User: The target is the bacterial CRISPR-associated endoribonuclease Cas2.

Target sequence: MDTEKFKMGWLIVAFDLPVGTRKQRKQATDFRNFLVDDGFQMIQFSVYARACVSFARQETHVERLKKNLPPEGNVRAIFVTRAQWERSYVIQGSPASEQEAEDLPEQIQLW

Starting minibinder: PSELEGVTAEEVIRFAYSMQRQIPQIFGSNPKVLRAAGDQLLEELRIFVEEGNITEEEHEQIRRDKYAFLAAQ

Predicted structure:
């Protein structure tokens, strides 16, 4: 199947920013807020993800990242397709607590 | 854009549901985070409405079905 017709999957941003000073901590917070405002959500500490459905969309978000970088640190973006994510290994950890799952509407089904 | 040429509505819908299923695997189970991620995916899919690969009604159907996936967690 031709998976190169479009790239549907997840754009993942991982970063390592200095936080030793108050200014550095604010800069890190501002970058995290930018990511959330740009549609990303945290998946692990300093690792954020958003859906992307085309190569053009990936480039758009990478360009926005470049224009909103903190002054120090490392930032990396990687795209994984839906299929690549499906094949990933969960070595340790699990989805969030059963209590939050129990609060969801019981009529929602996996489809 | 030429990268979306030939993508059928069936393909878009199938992949959208597949990505919806991945949301709790990626983001955990916090309802606010799951809703935000689901809303962002729906917004990202609007390019397919704009380009004509799916209709507005098909996009709305994907939106309505996201709650079914969240309840499975």
């Amino acid at each position: 199947m031709d998976t190169e017709k479009f790239k549907m999957g997840w754009l993942i941003v991982a970063f390592d920013l200095p936080v030793g000073t108050r200014k550095q901590r604010k800069q890190a917070t501002d970058f995290r807020n930018f990511l959330v405002d740009d549609g990303f959500q945290m998946i692990q500490f300093s690792v954020y993800a958003r859906a992307c459905v085309s190569f053009a969309r990936q480039e758009t978000h990478v360009e926005r990242l470049k224009k909103n970088l903190p002054p120090e640190g490392n930032v990396r973006a990687i795209f994984v397709t839906r299929a690549q994510w499906e094949r990933s290994y969960v070595i340790q950890g699990s989805p969030a607590s059963e209590q939050e799952a129990e609060d969801l509407p019981e009529q929602i089904q996996l489809w | 854009p030429s990268e979306l040429e030939g993508v059928t509505a069936e393909e878009v819908i199938r992949f959208a549901y597949s990505m919806q299923r991945q949301i709790p695997q990626i983001f955990g189970s916090n309802p606010k985070v799951l809703r935000a991620a689901g809303d962002q995916l729906l917004e990202e899919l609007r390019i397919f409405v704009e380009e004509g690969n799916i209709t507005e009604e098909e996009h709305e159907q994907i939106r309505r079905d996201k709650y079914a996936f969240l309840a499975a967690q």

Reply: All structures and binding effects here are model predictions, so experiments might show something different.

User: The binder's Y67, in helix 3, has no steady contact with the target. Is Y67→W predicted to be a poorer binder than the starting design?

Reply: No, an equivalent one. The larger ring finds no lasting partner either. The binder's F48 loses contact with target M8, at no apparent cost.

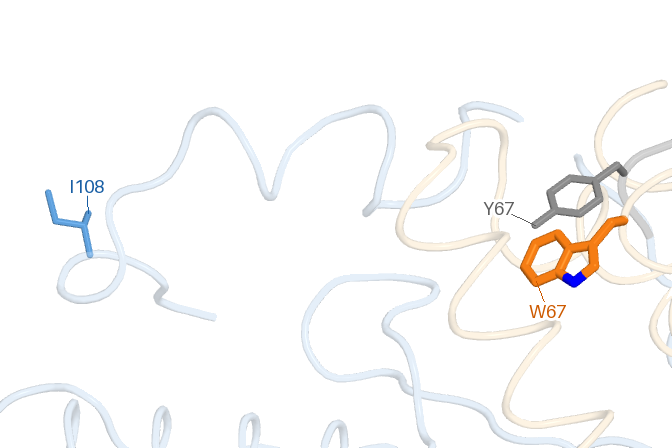
Y67→W near target I108, with the old side chain gray, the new one orange and the target's residues blue. Only one of the repeated predictions is pictured each time, with dashes for its possible hydrogen bonds; the description keeps to bonds found in a majority of the models.

User: Binder E5 sits in the opening loop, off the interface. Is the prediction for E5→M better, worse or a tie?

Reply: A tie. Methionine also stays clear of the target, and a new salt bridge between binder E11 and target K5 brings no evident benefit.

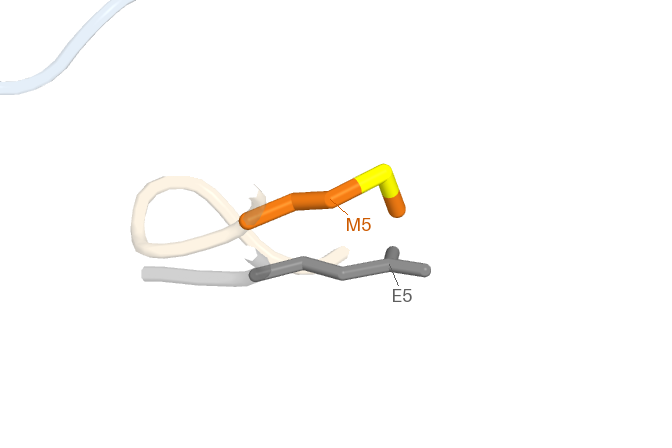
E5→M, with no target residue close enough to draw.

User: Binder A68, in helix 3, has no stable partner on the target. Is predicted binding gained or reduced with A68→E?

Reply: Neither; it's unchanged. The added negative charge pairs with nothing on Cas2.

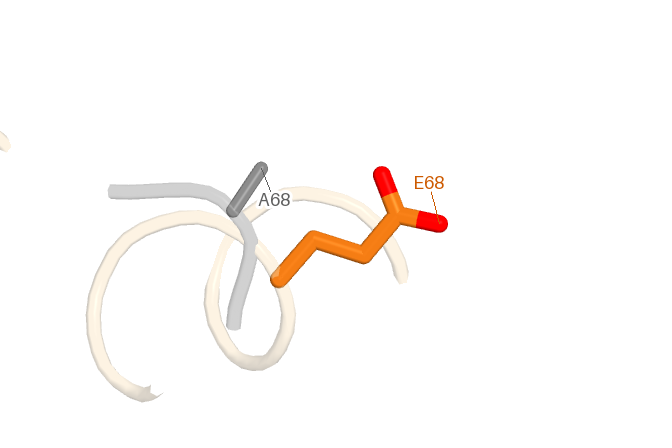
A68→E, with the old binder laid onto the new pose and no target residue in range.

User: Would A68→W, at the same position, tighten or loosen the modelled grip?

Reply: Neither, likely. The pose shifts, but even tryptophan makes no steady contact from here.

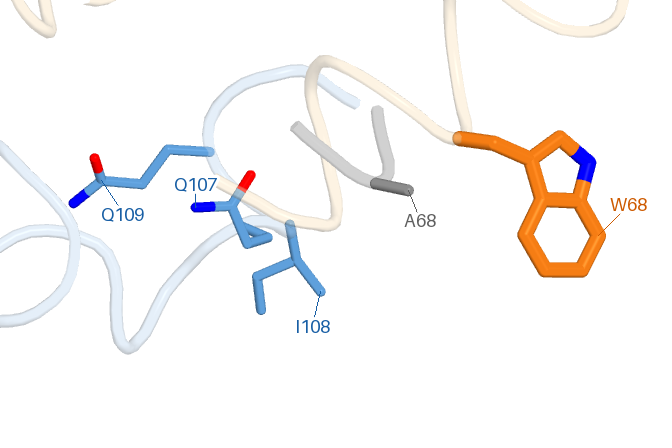
A68→W beside target Q107, I108 and Q109.

User: Binder S18 hydrogen-bonds to target R82. Binder E44 forms salt bridges with target R50 and R57, rests against A51, C52 and V53, and bonds to the V53 backbone. Binder L70 and A71 are off the interface. Is S18→A + E44→L + L70→Y + A71→L expected to outperform the current lead?

Reply: No, it is predicted to underperform badly, so the starting design stays. The pose moves. A18 still touches target R82 without the hydrogen bond, while L44 keeps its contact with target A51, C52 and V53 but loses the salt bridges and backbone bond. Taking an acid away from neighboring arginines is a plausible cause, though no replacement is isolated.

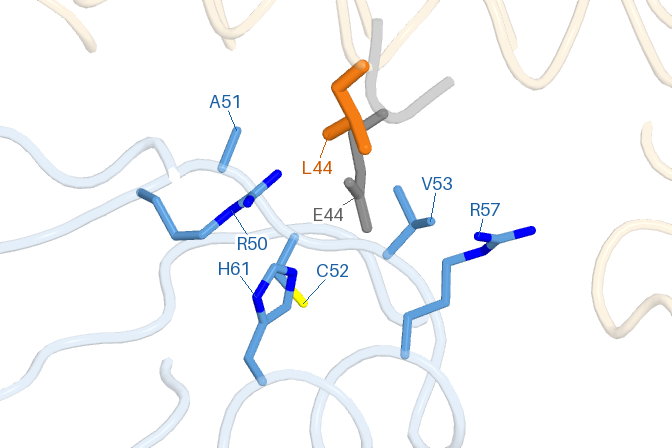
E44→L among target R50, A51, C52, V53, R57 and H61.

User: Binder Q40, in helix 2, lies against target G39, R50 and A51 and hydrogen-bonds to the A51 backbone. Does Q40→N come out as a poorer binder in the predictions?

Reply: No, a better one, and it becomes the current lead. Asparagine keeps the G39 contact and backbone bond but no longer presses on R50 and A51. Binder E44 gains a hydrogen bond to target H61. The shorter amide may fit this spot with less crowding.

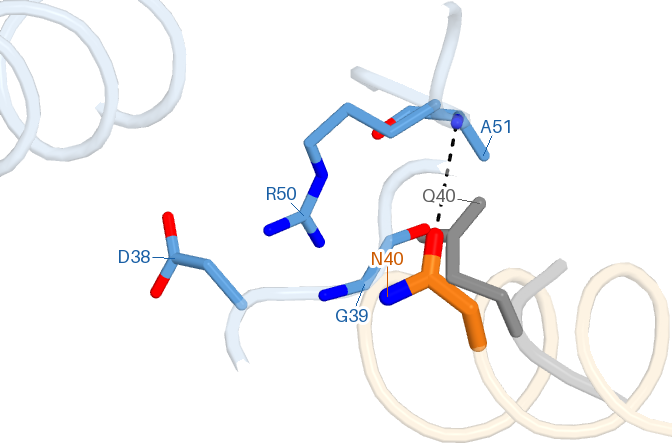
Q40→N with target D38, G39, R50 and A51.

User: Binder F15, in helix 1, rests on target M8. How should I tag the prediction for F15→G: better, worse or tie?

Reply: Better, and it joins N40 in the current lead. Glycine only grazes target E4, M8 and R82, and the pose shifts. The contacts don't explain the gain, especially as glycine usually destabilizes helices. Perhaps removing the ring lets the binder settle more comfortably.

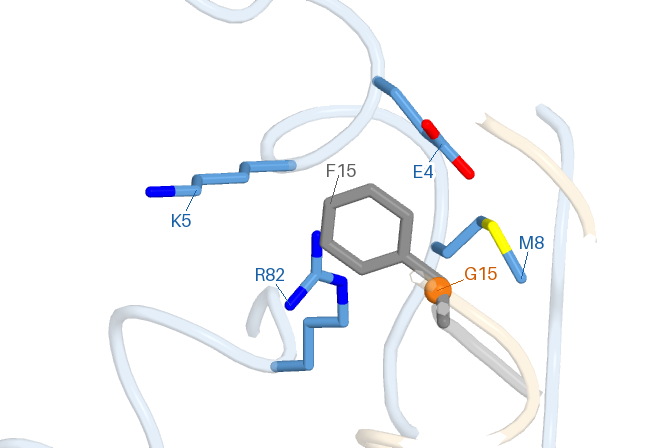
F15→G with target E4, K5, M8 and R82.

User: Binder A37, in helix 2, just brushes target Q41. Does A37→V gain or reduce computed binding?

Reply: Neither. Valine reaches target W10 and Q41, but the pose shifts and binder N40 and E44 lose their bonds to the target backbone, with N40 bonding to target R50 instead. The gains and losses may cancel, and A37 stays.

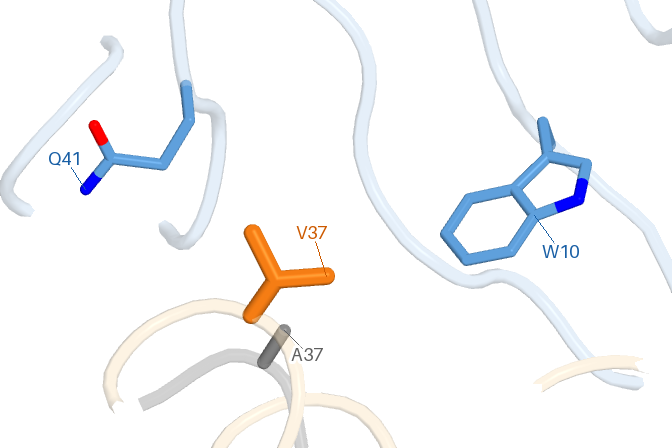
A37→V with target W10 and Q41.

User: Binder E3 lies against target S54 and F55 and hydrogen-bonds with K7 and the F55 and A56 backbone. Binder P24 has no steady partner, binder L41 sits on target A51, and binder L70 grazes target W111. Would E3→D + P24→W + L41→Q + L70→K tighten or loosen the predicted grip?

Reply: Loosen it greatly, so none is kept. In a shifted pose, D3 retains only the F55 backbone bond and K70 loses touch, although W24 reaches target L104 and I108. The binder's new Q41 still meets target A51, putting a polar group where leucine was. That or the shorter acid could be responsible, but their effects can't be separated.

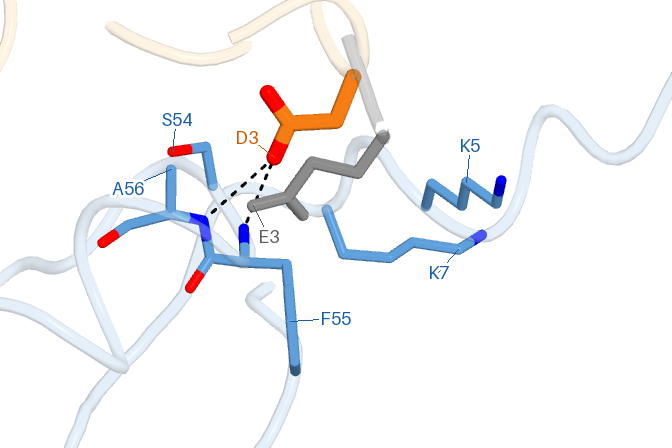
E3→D with target K5, K7, S54, F55 and A56.

User: Binder I26 nestles against target W10, I43 and W85, and binder A36 against target Q41. With E3 and P24 as before, is E3→Y + P24→I + I26→L + A36→P predicted to outperform the current lead?

Reply: No, it underperforms and is dropped. Y3 touches target F55 but makes no hydrogen bonds, I24 finds no partner, and L26 keeps isoleucine's contacts. P36 only skims target Q41, and proline may distort helix 2. The lost bonds and the proline are both suspects.

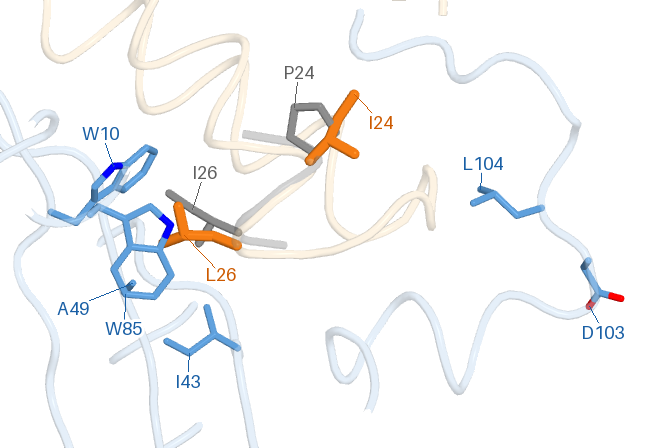
I26→L and P24→I with target W10, I43, A49, W85, D103 and L104.

User: Binder M19, in helix 1, contacts target M8, G9, W10, A51 and R82. Is M19→A expected to be a poorer binder?

Reply: Yes, a poorer one, so M19 stays. Alanine reaches only target M8, and the pose shifts. Methionine's long, flexible, nonpolar chain probably fills space that a methyl group leaves empty.

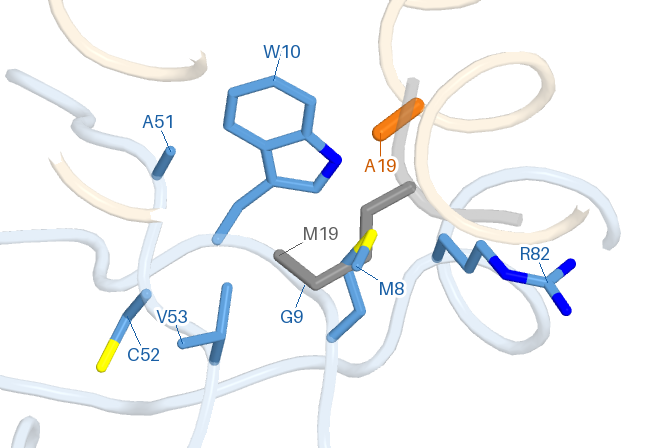
M19→A with target M8, G9, W10, A51, C52, V53 and R82.

User: Binder S2, in the opening loop, makes no lasting contact. Better, worse or tie for S2→P, as modelled?

Reply: Tie. Proline doesn't engage the target either, and the current lead stands.

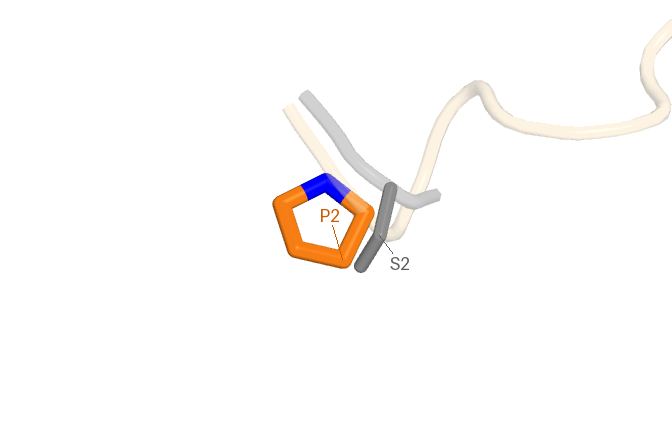
S2→P, with no target residue near enough to show.

User: Binder S29, in the loop after helix 1, also lacks a steady partner. Is binding predicted to rise or fall with S29→A?

Reply: Neither. Alanine adds no contact, and the hydroxyl appears dispensable.

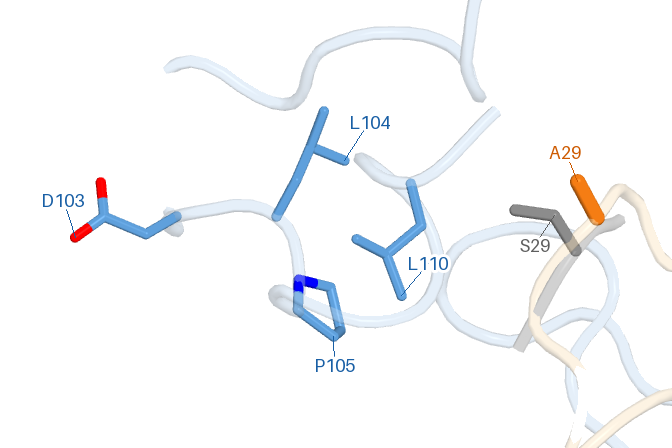
S29→A near target D103, L104, P105 and L110.

User: Binder F27, in helix 1, covers target W10, Q41, I43 and A49. Would F27→M tighten or loosen the computed grip?

Reply: Neither, likely, and F27 stays. The pose shifts, and methionine loses I43 but keeps the rest, suggesting that nonpolar bulk matters more here than an aromatic ring.

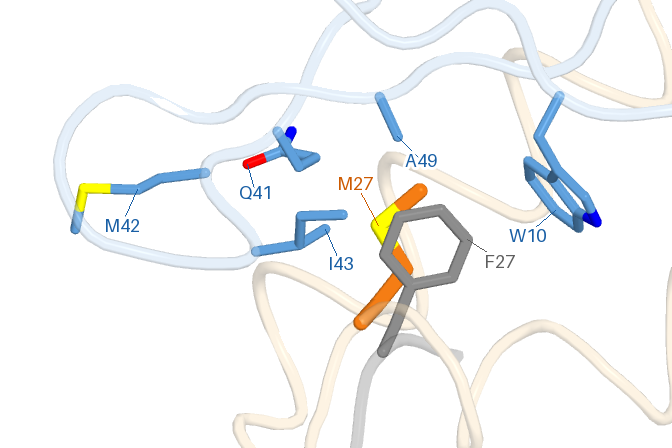
F27→M with target W10, Q41, M42, I43 and A49.

User: Binder V12, in helix 1, lightly touches target M8. Does V12→K beat the current lead in predicted binding?

Reply: No, they perform alike. Lysine touches M8 just as lightly. The pose shifts and binder E3 loses its hold on target S54 and F55, so that hold may not be essential.

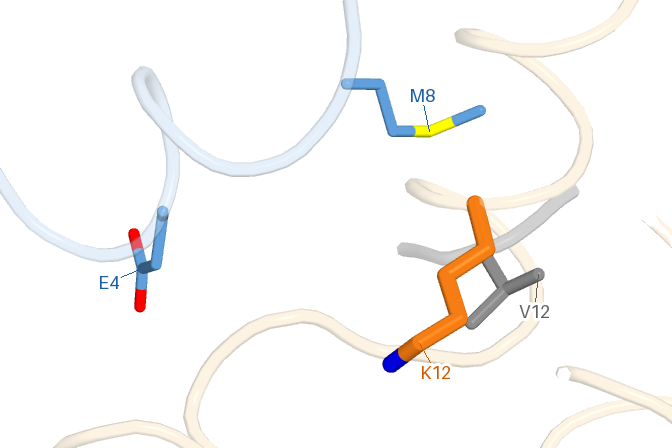
V12→K with target E4 and M8.

User: Binder S2 and N30 are in loops, E51 in helix 2 and K66 in helix 3, all without steady target contact. Is S2→P + N30→D + E51→S + K66→A predicted to bind more poorly?

Reply: No, it is predicted to bind better and becomes the current lead. None of the new residues holds the target. The pose shifts, binder E3 gains a hydrogen bond to target S54, and binder E44 loses its bond to the target's V53 backbone. These contacts don't account for the gain. S2→P alone was a tie, and the others aren't isolated.

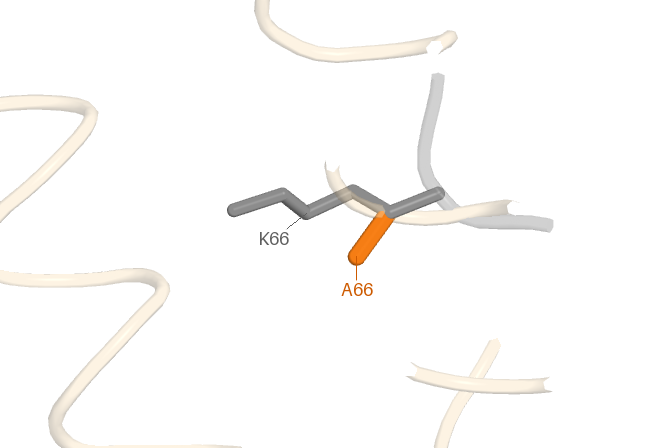
K66→A, with the old binder laid onto the new pose and no target residue close enough to draw.

User: Binder R14, in helix 1, grazes target I108 and W111. Is R14→Q a predicted win, loss or tie?

Reply: A tie, so R14 stays. Glutamine gives up those faint contacts, which probably contribute little.

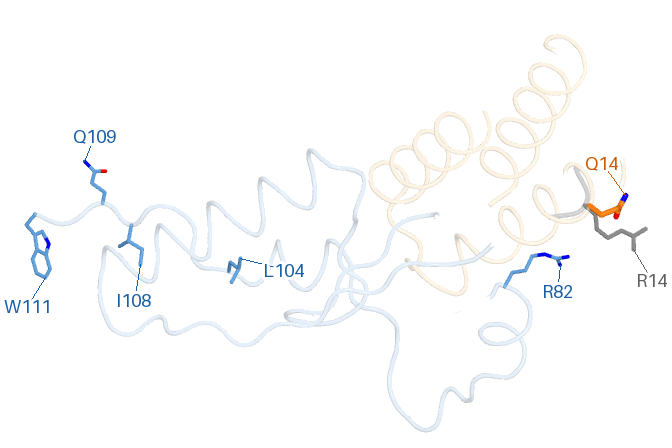
R14→Q with target R82, L104, I108, Q109 and W111.

User: Which design comes out best overall?

Reply: The one carrying S2→P + F15→G + N30→D + Q40→N + E51→S + K66→A. It is predicted to bind far better than the start, with a confidently modelled interface.

Final sequence: PPELEGVTAEEVIRGAYSMQRQIPQIFGSDPKVLRAAGDNLLEELRIFVESGNITEEEHEQIRRDAYAFLAAQ

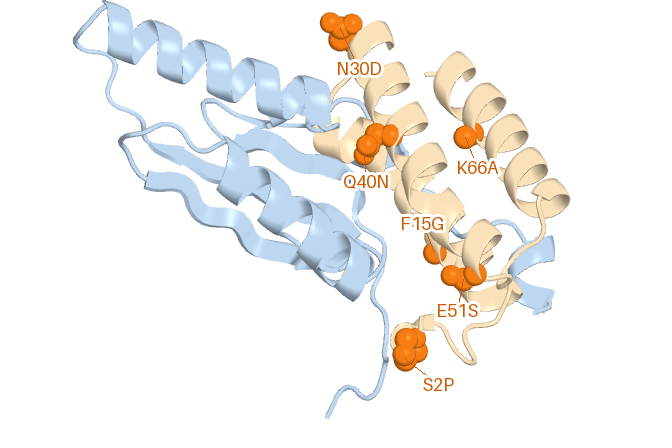
The final complex, with the target pale blue, the binder pale orange and side chains that differ from the start as orange spheres.

User: What does this target want from a binder?

Reply: The predictions favor nonpolar side chains around target W10. Binder M19 has the clearest support, alongside I23, I26 and F27, with methionine tolerated at 27. Nearby, binder L41 meets target A51, and binder F48 meets target F6, M8 and V53.

Polar contacts flank this patch: binder E44 with target R50, R57 and H61, binder S18 and Q22 with target R82, and binder E3 with target S54 to A56. Keeping them looks prudent, though none is replaced alone. Smaller residues are favored at binder positions 40 and 15: asparagine over glutamine, and glycine over phenylalanine.

The predictions argue against trimming M19 to alanine. Less certainly, since they come from combined candidates, they discourage a nonpolar residue at 44, a polar one at 41 and proline at 36. Adding bulk at 67 or 68, or charge at 68, brings no predicted gain.